The target is the dATP/dGTP diphosphohydrolase MazZ domain-containing protein from Tuwongella immobilis, possibly just one domain of it: MSEQIRIKRDFIRSNDGLIEMPKETSGFINAILSVAQFRGSITSEIWGHLHACLLDASWEWSQKTFGSVEYRGPKGPLLHLEKEVREAVQAIGTPELAEELADCQLLIWDAARRAGLGPVELLMEVWKKLQKNQKRHWPKPTTDQPVEHLREDSK

The starting design is a 67-residue minibinder: SIKFGGLTLSEIAKILEEGKIDKVIEILEKNPDDENAREMLKIAKFAKKKGEHYIDILIMVLKVLSQ

The predicted pose of the binder on its target:
């Protein structure tokens, strides 16, 4: 609910005389997190940097581990996502839900990249879909079951 | 204060803010016997290779560390 924004200060103290060596994208992620901890907050600038570096890091890892888009398309990540969504539902009410949701997010990013949809294109599609949903009529939920929009040819 | 090829962290950050990462790299390369310069050179070259947003991250980090 409220935020996992706090980050250990040990990185900054341990580097009083030397700079942590961000030779890879993960090193830059750690440096951003240390700045956030030093400042005591995550500003929109820090959030933007963190988000961009996570997209880079996850894509770098996926290509190294599973190959380029020429050898692996979106089907693998999407089938894996189907499994992960079921695991996430089973984890509701436990601490494991956070990890399951993170797995789902990584798989969506990977599937999009392998389908030729970069992060900017994906974000634009999210906005377009949100606009469509906002124009539709959605009944108020009465249970914890999925809610579907009302179709034009129904009452 | 700690120096990197004769530059402080604050001086490096200012040069980077002016868009002059190649100048930073040149200065660091001229000081191969300085361990600090060698390590900062690895960082600067990586940021340059990755692009402007990594250079912006580096500027932010250097400003924090220079306090």
């Amino acid at each position: 609910m409220s935020e996992q924004i706090r980050i250990k200060r040990d990185f900054i103290r341990s580097n009083d005389g030397l700079i942590e060596m961000p030779k890879e994208t993960s090193g830059f992620i750690n440096a951003i997190l240390s700045v956030a901890q030093f400042r005591g907050s995550i500003t929109s600038e820090i959030w933007g940097h963190l988000h961009a570096c996570l997209l880079d890091a996850s894509w770098e890892w996926s290509q190294k581990t599973f190959g380029s888009v020429e050898y692996r398309g979106p089907k693998g990540p999407l089938l894996h996502l189907e499994k992960e969504v079921r695991e996430a539902v089973q984890a509701i009410g436990t601490p494991e839900l956070a990890e399951e949701l993170a797995d789902c997010q990584l798989l969506i990013w990977d599937a999009a990249r392998r389908a030729g949809l970069g992060p900017v294109e994906l974000l634009m599609e999210v906005w377009k879909k949100l606009q469509k949903n906002q124009k539709r009529h959605w009944p108020k939920p009465t249970t914890d079951q999925p809610v579907e929009h009302l179709r034009e040819d129904s009452k | 204060s700690i120096k990197f090829g004769g530059l402080t962290l604050s001086e490096i950050a200012k040069i980077l803010e002016e868009g002059k990462i190649d100048k930073v790299i040149e200065i660091l390369e001229k000081n191969p016997d300085d361990e600090n310069a060698r390590e900062m050179l690895k960082i600067a070259k990586f940021a340059k290779k990755k692009g402007e947003h990594y250079i912006d991250i580096l500027i932010m980090v250097l400003k924090v560390l220079s306090q």

The site on the target combines a strand around Ile19, a loop from Met21 to Glu24, and a helical surface. That surface carries hydrophobic Phe28, Ile32, Val35 and Phe38, along with His49 and acidic Asp56 and Glu60. The binder's third helix lies mainly along the strand and loop, and its fourth lies against the target's helices.

Every structure here is a model, and each outcome comes from a computed assessment of the interface, with no affinity measured. Each variant is made from and compared with the template, meaning the best design so far. Mutations always refer to the binder.

## Variant 1: I43L and Y54R

Together, I43L and Y54R are expected to hurt badly. In the template, Ile43 of the third helix rests against target Ile19, Met21 and Pro22. Tyr54, in the fourth helix, lies against target Phe28 and Cys53 and hydrogen-bonds to Thr25 and Asp56. The variant cannot be placed reliably, so its contacts are unknown. Arginine could pair with an aspartate but may be a poor substitute for the ring, although either mutation could be responsible.

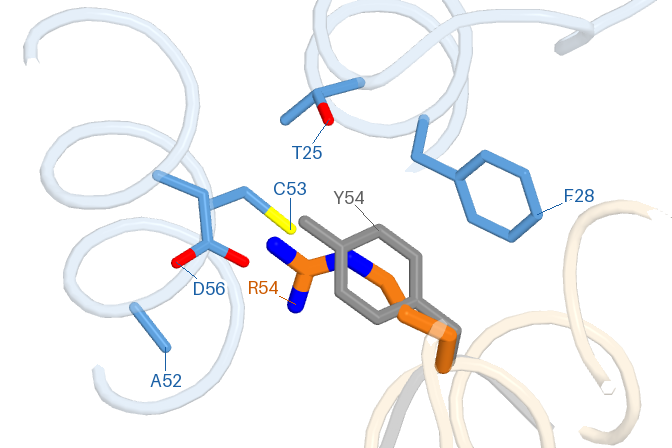
Y54R overlaid on the template's pose near target Thr25, Phe28 and Asp56, with the old side chain gray, the new one orange and target residues blue. Each close-up shows one of several predicted models, with close polar atoms joined by dashes; only those that persist from model to model count as bonds in the text.

## Variant 2: I57T

The I57T variant is predicted to bind much worse. Binder Ile57, in the fourth helix, nestles against target Phe28, Ile32 and His49, and with threonine the model finds no dependable docking. The smaller side chain probably leaves this largely hydrophobic patch underfilled while introducing a hydroxyl that is costly to bury.

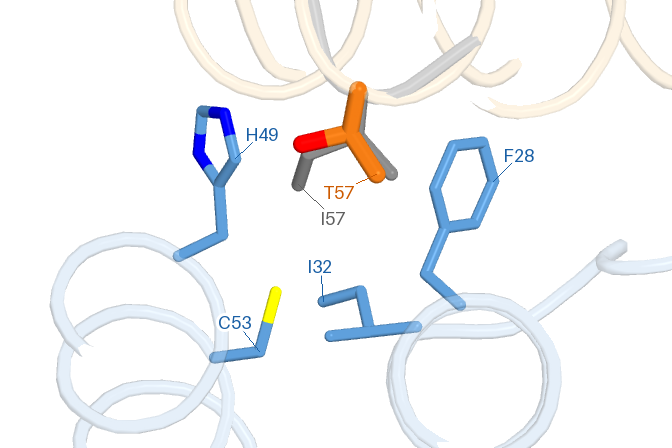
I57T overlaid on the template's pose beside target Phe28, Ile32 and His49.

## Variant 3: Y54F

Y54F is expected to hurt. It keeps the aromatic ring and removes only the hydroxyl, the group able to hydrogen-bond to target Thr25 and Asp56. The resulting complex is uncertain, but so small a change suggests that the polar tip matters in addition to the ring.

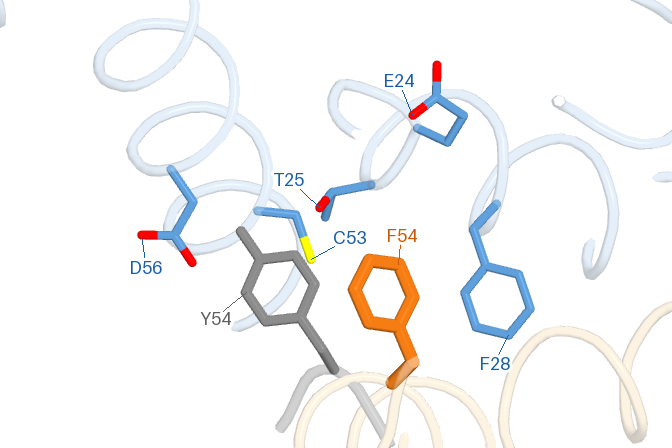
Y54F with target Thr25, Phe28, Cys53 and Asp56.

## Variant 4: L9M and F46D

With L9M and F46D, predicted binding is far worse. Leu9, in the binder's first helix, only grazes target Ile19, whereas Phe46 in the third helix covers Lys23, Glu24 and Phe28. No trustworthy arrangement emerges. Replacing a broad ring with a short carboxylate near target Glu24 is the likelier cause, but the mutations are not tested separately.

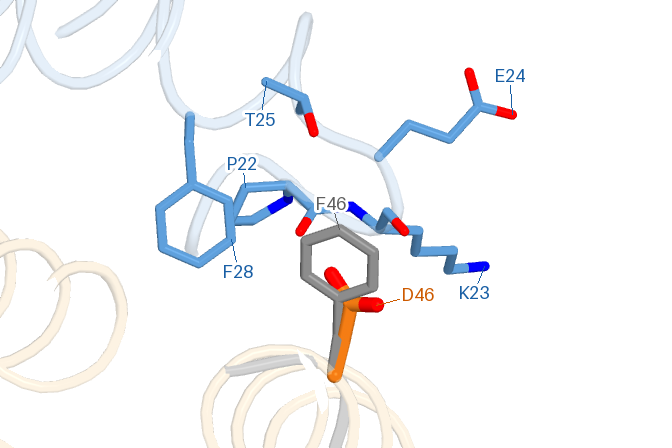
F46D overlaid on the template's pose near target Lys23, Glu24 and Phe28.

## Variant 5: K50E

Reversing a charge with K50E gives a variant predicted to bind worse. Lys50, in the binder's third helix, forms a salt bridge with target Glu60. The variant's position is unresolved, but glutamate would plausibly turn that attraction into repulsion, with target Asp56 also nearby.

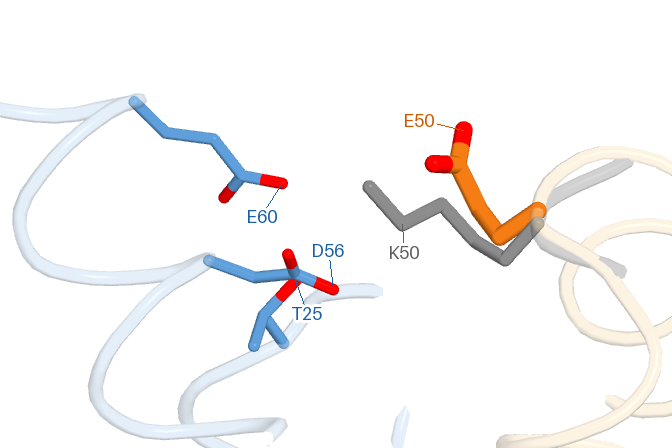
K50E overlaid on the template's pose near target Asp56 and Glu60.

## Variant 6: E39A and F46K

The combination of E39A and F46K is expected to hurt greatly. Glu39, in the third helix, merely brushes target Met21 in the template, and the variant has no well-defined binding mode. Lysine at 46 would give up the ring's contact with target Phe28 and put a positive charge near Lys23. Both charges have now fared poorly here, hinting that the ring matters, though each came with a second mutation.

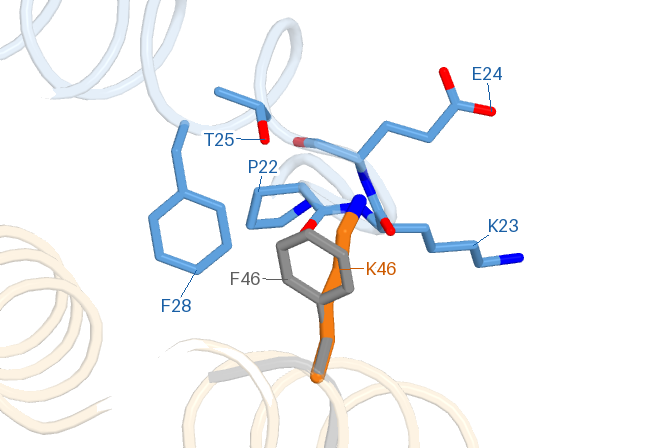
F46K overlaid on the template's pose near target Lys23, Glu24 and Phe28.

## Variant 7: I43Y and F46L

Pairing I43Y with F46L is predicted to make binding worse. These positions are one helical turn apart, and both face the target's loop. Tyrosine may crowd target Met21 and Pro22, while leucine may cover Phe28 less well than phenylalanine does. Without a credible model of the complex, neither explanation can be singled out.

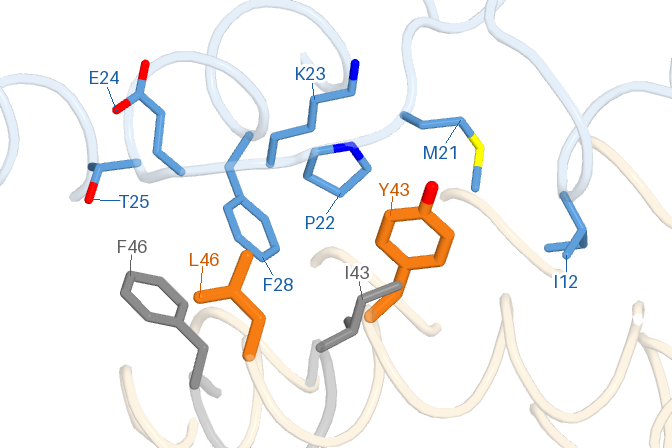
I43Y and F46L with target Met21, Pro22, Lys23 and Phe28.

## Variant 8: L9N

L9N is expected to make little difference. Leucine's glancing contact with target Ile19 gives way to an equally faint one between asparagine and target Lys8. This position seems peripheral enough to accept a polar residue. The starting design remains the template.

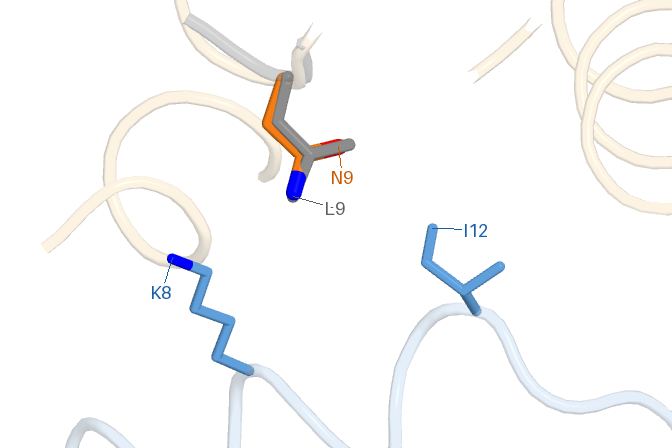
L9N near target Lys8 and Ile12, with the old binder overlaid on the new pose.

## Variant 9: F46Y and Y54W

A variant carrying F46Y and Y54W is predicted to bind far worse. Both original rings touch target Phe28, and neither replacement can be located with confidence. Tyrosine adds a hydroxyl at 46, while tryptophan at 54 is bulkier and lacks the hydroxyl suited to target Thr25 and Asp56. Keeping both positions aromatic is apparently not enough.

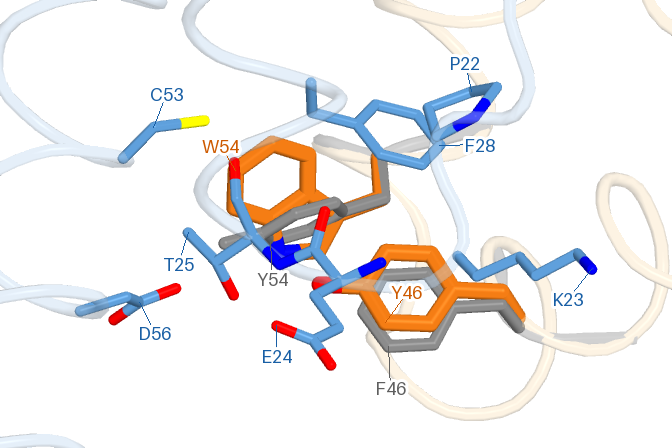
F46Y and Y54W overlaid on the template's pose around target Thr25, Phe28 and Asp56.

## Variant 10: H53Q

H53Q is expected to help. Histidine at this position in the binder's fourth helix leans on target Ala52. Glutamine keeps that contact and adds a hydrogen bond to target His49, probably because its flexible amide can reach a partner that the ring could not. This variant becomes the template.

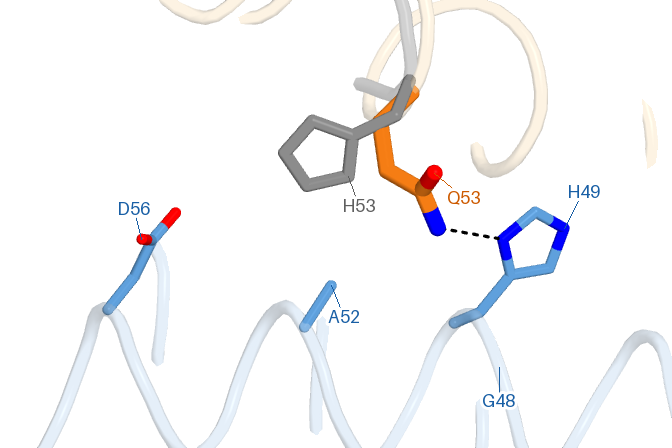
H53Q beside target His49 and Ala52.

## Variant 11: L58R

With L58R, the design is predicted to bind much worse. Leu58, in the fourth helix, makes only light contact with target Phe28, yet arginine leaves the docking in doubt. That contact alone hardly explains the loss. A long, charged side chain may be hard to accommodate near target Pro22 and Phe28, or may disturb the binder's own packing.

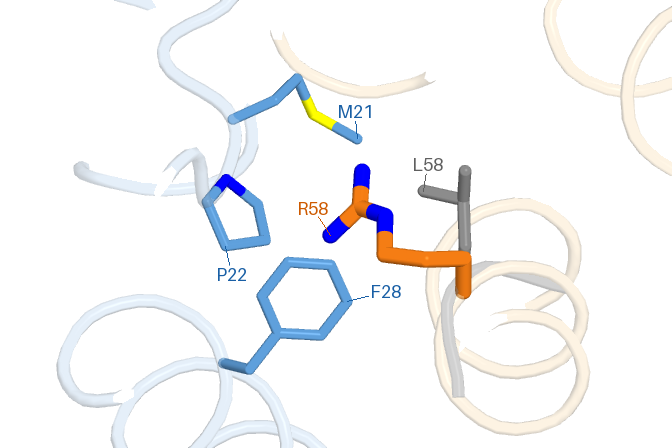
L58R overlaid on the template's pose near target Met21, Pro22 and Phe28.

## Variant 12: I43T

I43T is expected to help greatly. Isoleucine sits against target Met21 and Pro22. Threonine preserves those contacts, also touches Phe28, and hydrogen-bonds to the backbone of Pro22. Elsewhere, binder Asn36 gains a hydrogen bond to the backbone of target Gly17.

The substitution that hurt at 57 probably succeeds here because the loop offers an exposed backbone partner for the hydroxyl. The template now carries H53Q and I43T.

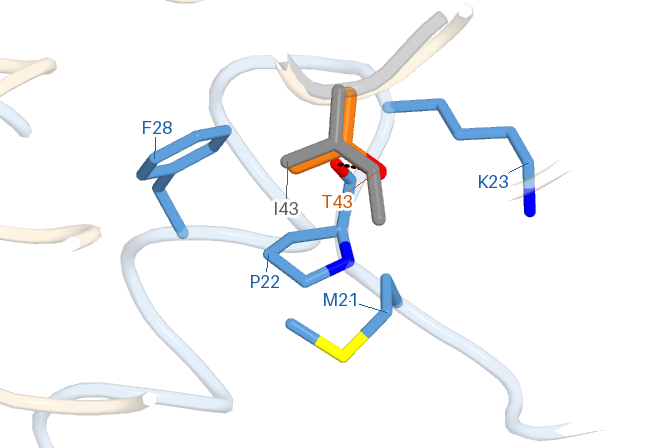
I43T with target Met21, Pro22 and Phe28.

## Variant 13: L9I and L62W

Adding L9I and L62W is expected to hurt badly. Leu9 has no consistent target contact in this template, and isoleucine just reaches target Ile19. In the fourth helix, tryptophan at 62 turns a slight touch on target Met21 into fuller contact. Binder Asn36 and Met60 also gain contacts, while binder Phe4 loses target Ile19. These changes do not readily account for so large a decline.

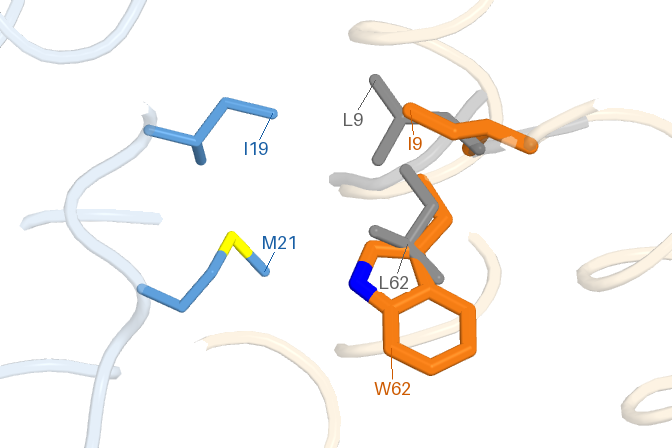
L9I and L62W near target Ile19 and Met21.

## Variant 14: R38K

The R38K variant is predicted to bind about as well as the template. Neither arginine nor lysine at this third-helix position engages the target consistently, and the charge is conserved. A hydrogen bond from the backbone of binder Gln67 to target Lys8 disappears at little apparent cost. The template is unchanged.

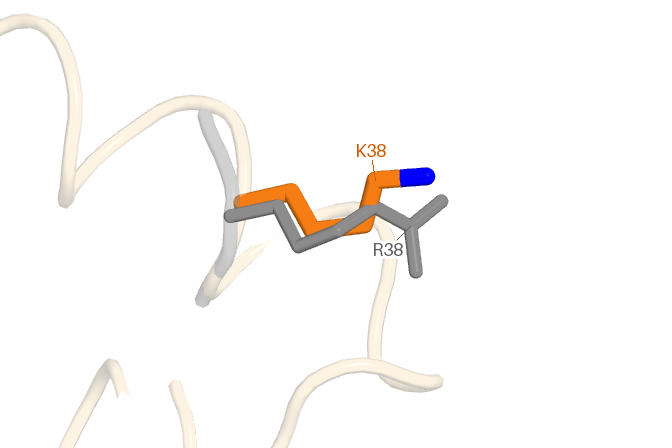
R38K, with no target residue close enough to be drawn.

## Variant 15: F4Y

F4Y is expected to be roughly neutral. Phe4, in the binder's N-terminal loop, lies against target Ile19, whereas tyrosine finds no lasting contact. Binder Ile2, Glu35 and Asn36 also lose their contacts with target Gly17 to Ile19, while binder Val61 gains one with Ala31. This edge of the interface seems able to rearrange cheaply. The mutation is not carried forward.

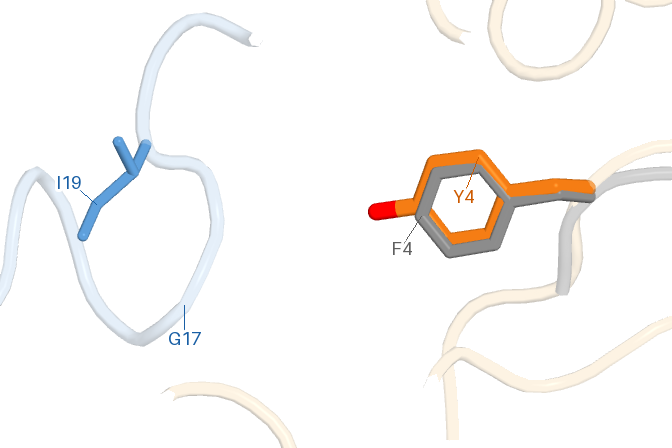
F4Y near target Gly17 and Ile19.

## Variant 16: R38K and L62W

Combining R38K with L62W gives a variant predicted to bind better. Lys38 still makes no regular target contact. Where Leu62 skimmed target Met21, tryptophan hydrogen-bonds to the backbone of Glu20, presumably through its indole NH. The binder shifts: its Ile2 and Phe4 reach target Ile12 and its Glu39 meets Met21, while its Ile2, Glu35 and Asn36 give up contacts with target Gly17 to Ile19.

Since R38K alone was neutral, tryptophan likely supplies the gain in this setting. The benefit appears to depend on context, because alongside L9I the same residue lacked this bond and the variant fared badly. Both mutations join the template.

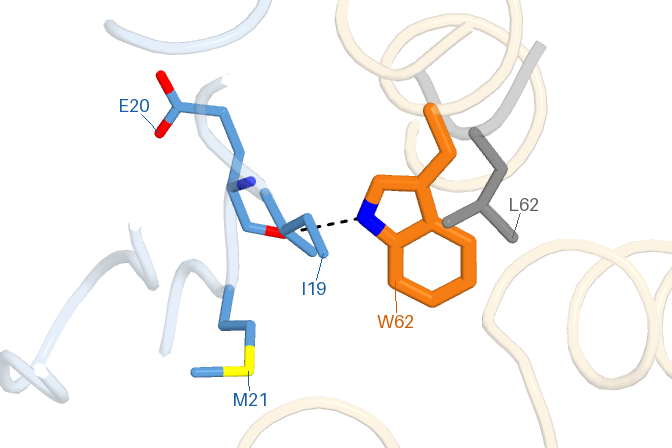
L62W beside target Ile19, Glu20 and Met21.

## Variant 17: E39K and T43I

E39K and T43I together are expected to hurt severely. In the current template, binder Glu39 forms a salt bridge with target Lys23, and Thr43 hydrogen-bonds to the backbone of Met21 and Pro22. Lysine loses the bridge and rests on target Ile19, while isoleucine retains only nonpolar contact with Met21. The binder moves, and its Ile2, Leu9 and Met40 lose contacts that gains by Tyr54 and Met60 do not appear to offset. The result fits the earlier benefit of threonine, though the charge reversal may contribute too.

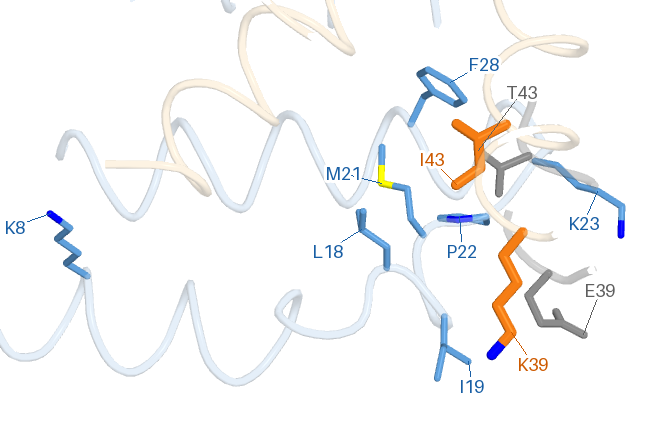
E39K and T43I with target Ile19, Met21, Pro22 and Lys23.

## Variant 18: V61M

The V61M variant is predicted to bind far worse. Val61, in the fourth helix, fits among target Glu20, Ala31 and Val35. Methionine keeps Val35 but trades the others for target Phe11 and Pro22. Binder Ile2 and Phe4 leave target Ile12, and Glu39 loses its packing against Lys23. The longer side chain probably overfills a compact space and unsettles contacts farther away.

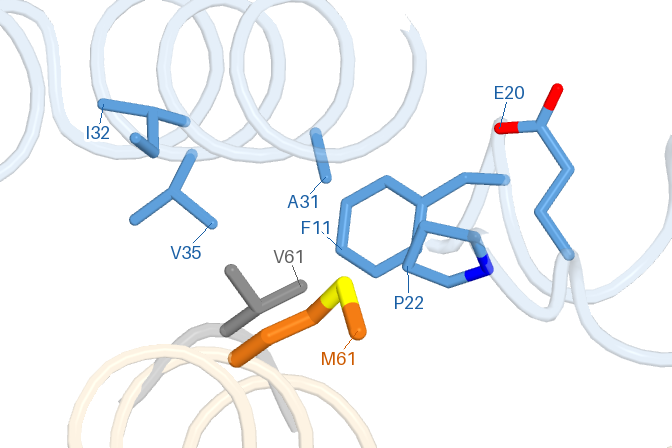
V61M among target Phe11, Glu20, Pro22, Ala31 and Val35.

## The resulting design

The best design overall is variant 16, carrying R38K, I43T, H53Q and L62W: SIKFGGLTLSEIAKILEEGKIDKVIEILEKNPDDENAKEMLKTAKFAKKKGEQYIDILIMVWKVLSQ

It is predicted to bind far better than the starting design, and its interface is modelled with confidence.

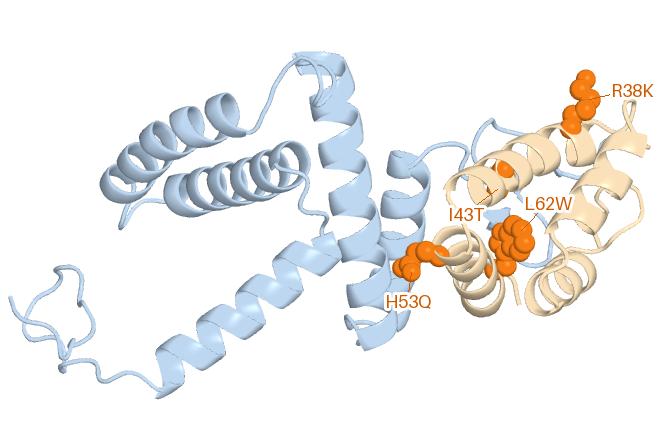
The whole final complex, with the target pale blue, the binder pale orange and side chains that differ from the start as orange spheres.

## What this target wants from a binder

The predictions favor closely fitted hydrophobic side chains over the target's helices. Binder Phe46, Tyr54, Ile57 and Leu58 surround target Phe28, while Met60, Val61, Val64 and Leu65 cover Val35 and its neighbors. Position 57 does better with isoleucine than threonine, 58 with leucine than arginine, and 61 with compact valine than methionine. Phenylalanine is the safest choice at 46, although its replacements were only tried in pairs.

The favored polar groups each have a specific partner. Threonine at 43 bonds to the backbone of target Met21 and Pro22, glutamine at 53 reaches His49, and tyrosine at 54 offers its hydroxyl to Asp56. Tryptophan at 62 appears useful when it can bond to the backbone of Glu20. Charges should complement the target, with lysine at 50 facing Asp56 and Glu60 and, less certainly, glutamate at 39 facing Lys23. Binder positions 4, 9 and 38 each tolerate at least one substitution.

The models argue against burying unpartnered polar groups near target Phe28, adding bulk where the fit is already snug, removing the hydroxyls at binder positions 43 and 54, and reversing the charges that form salt bridges.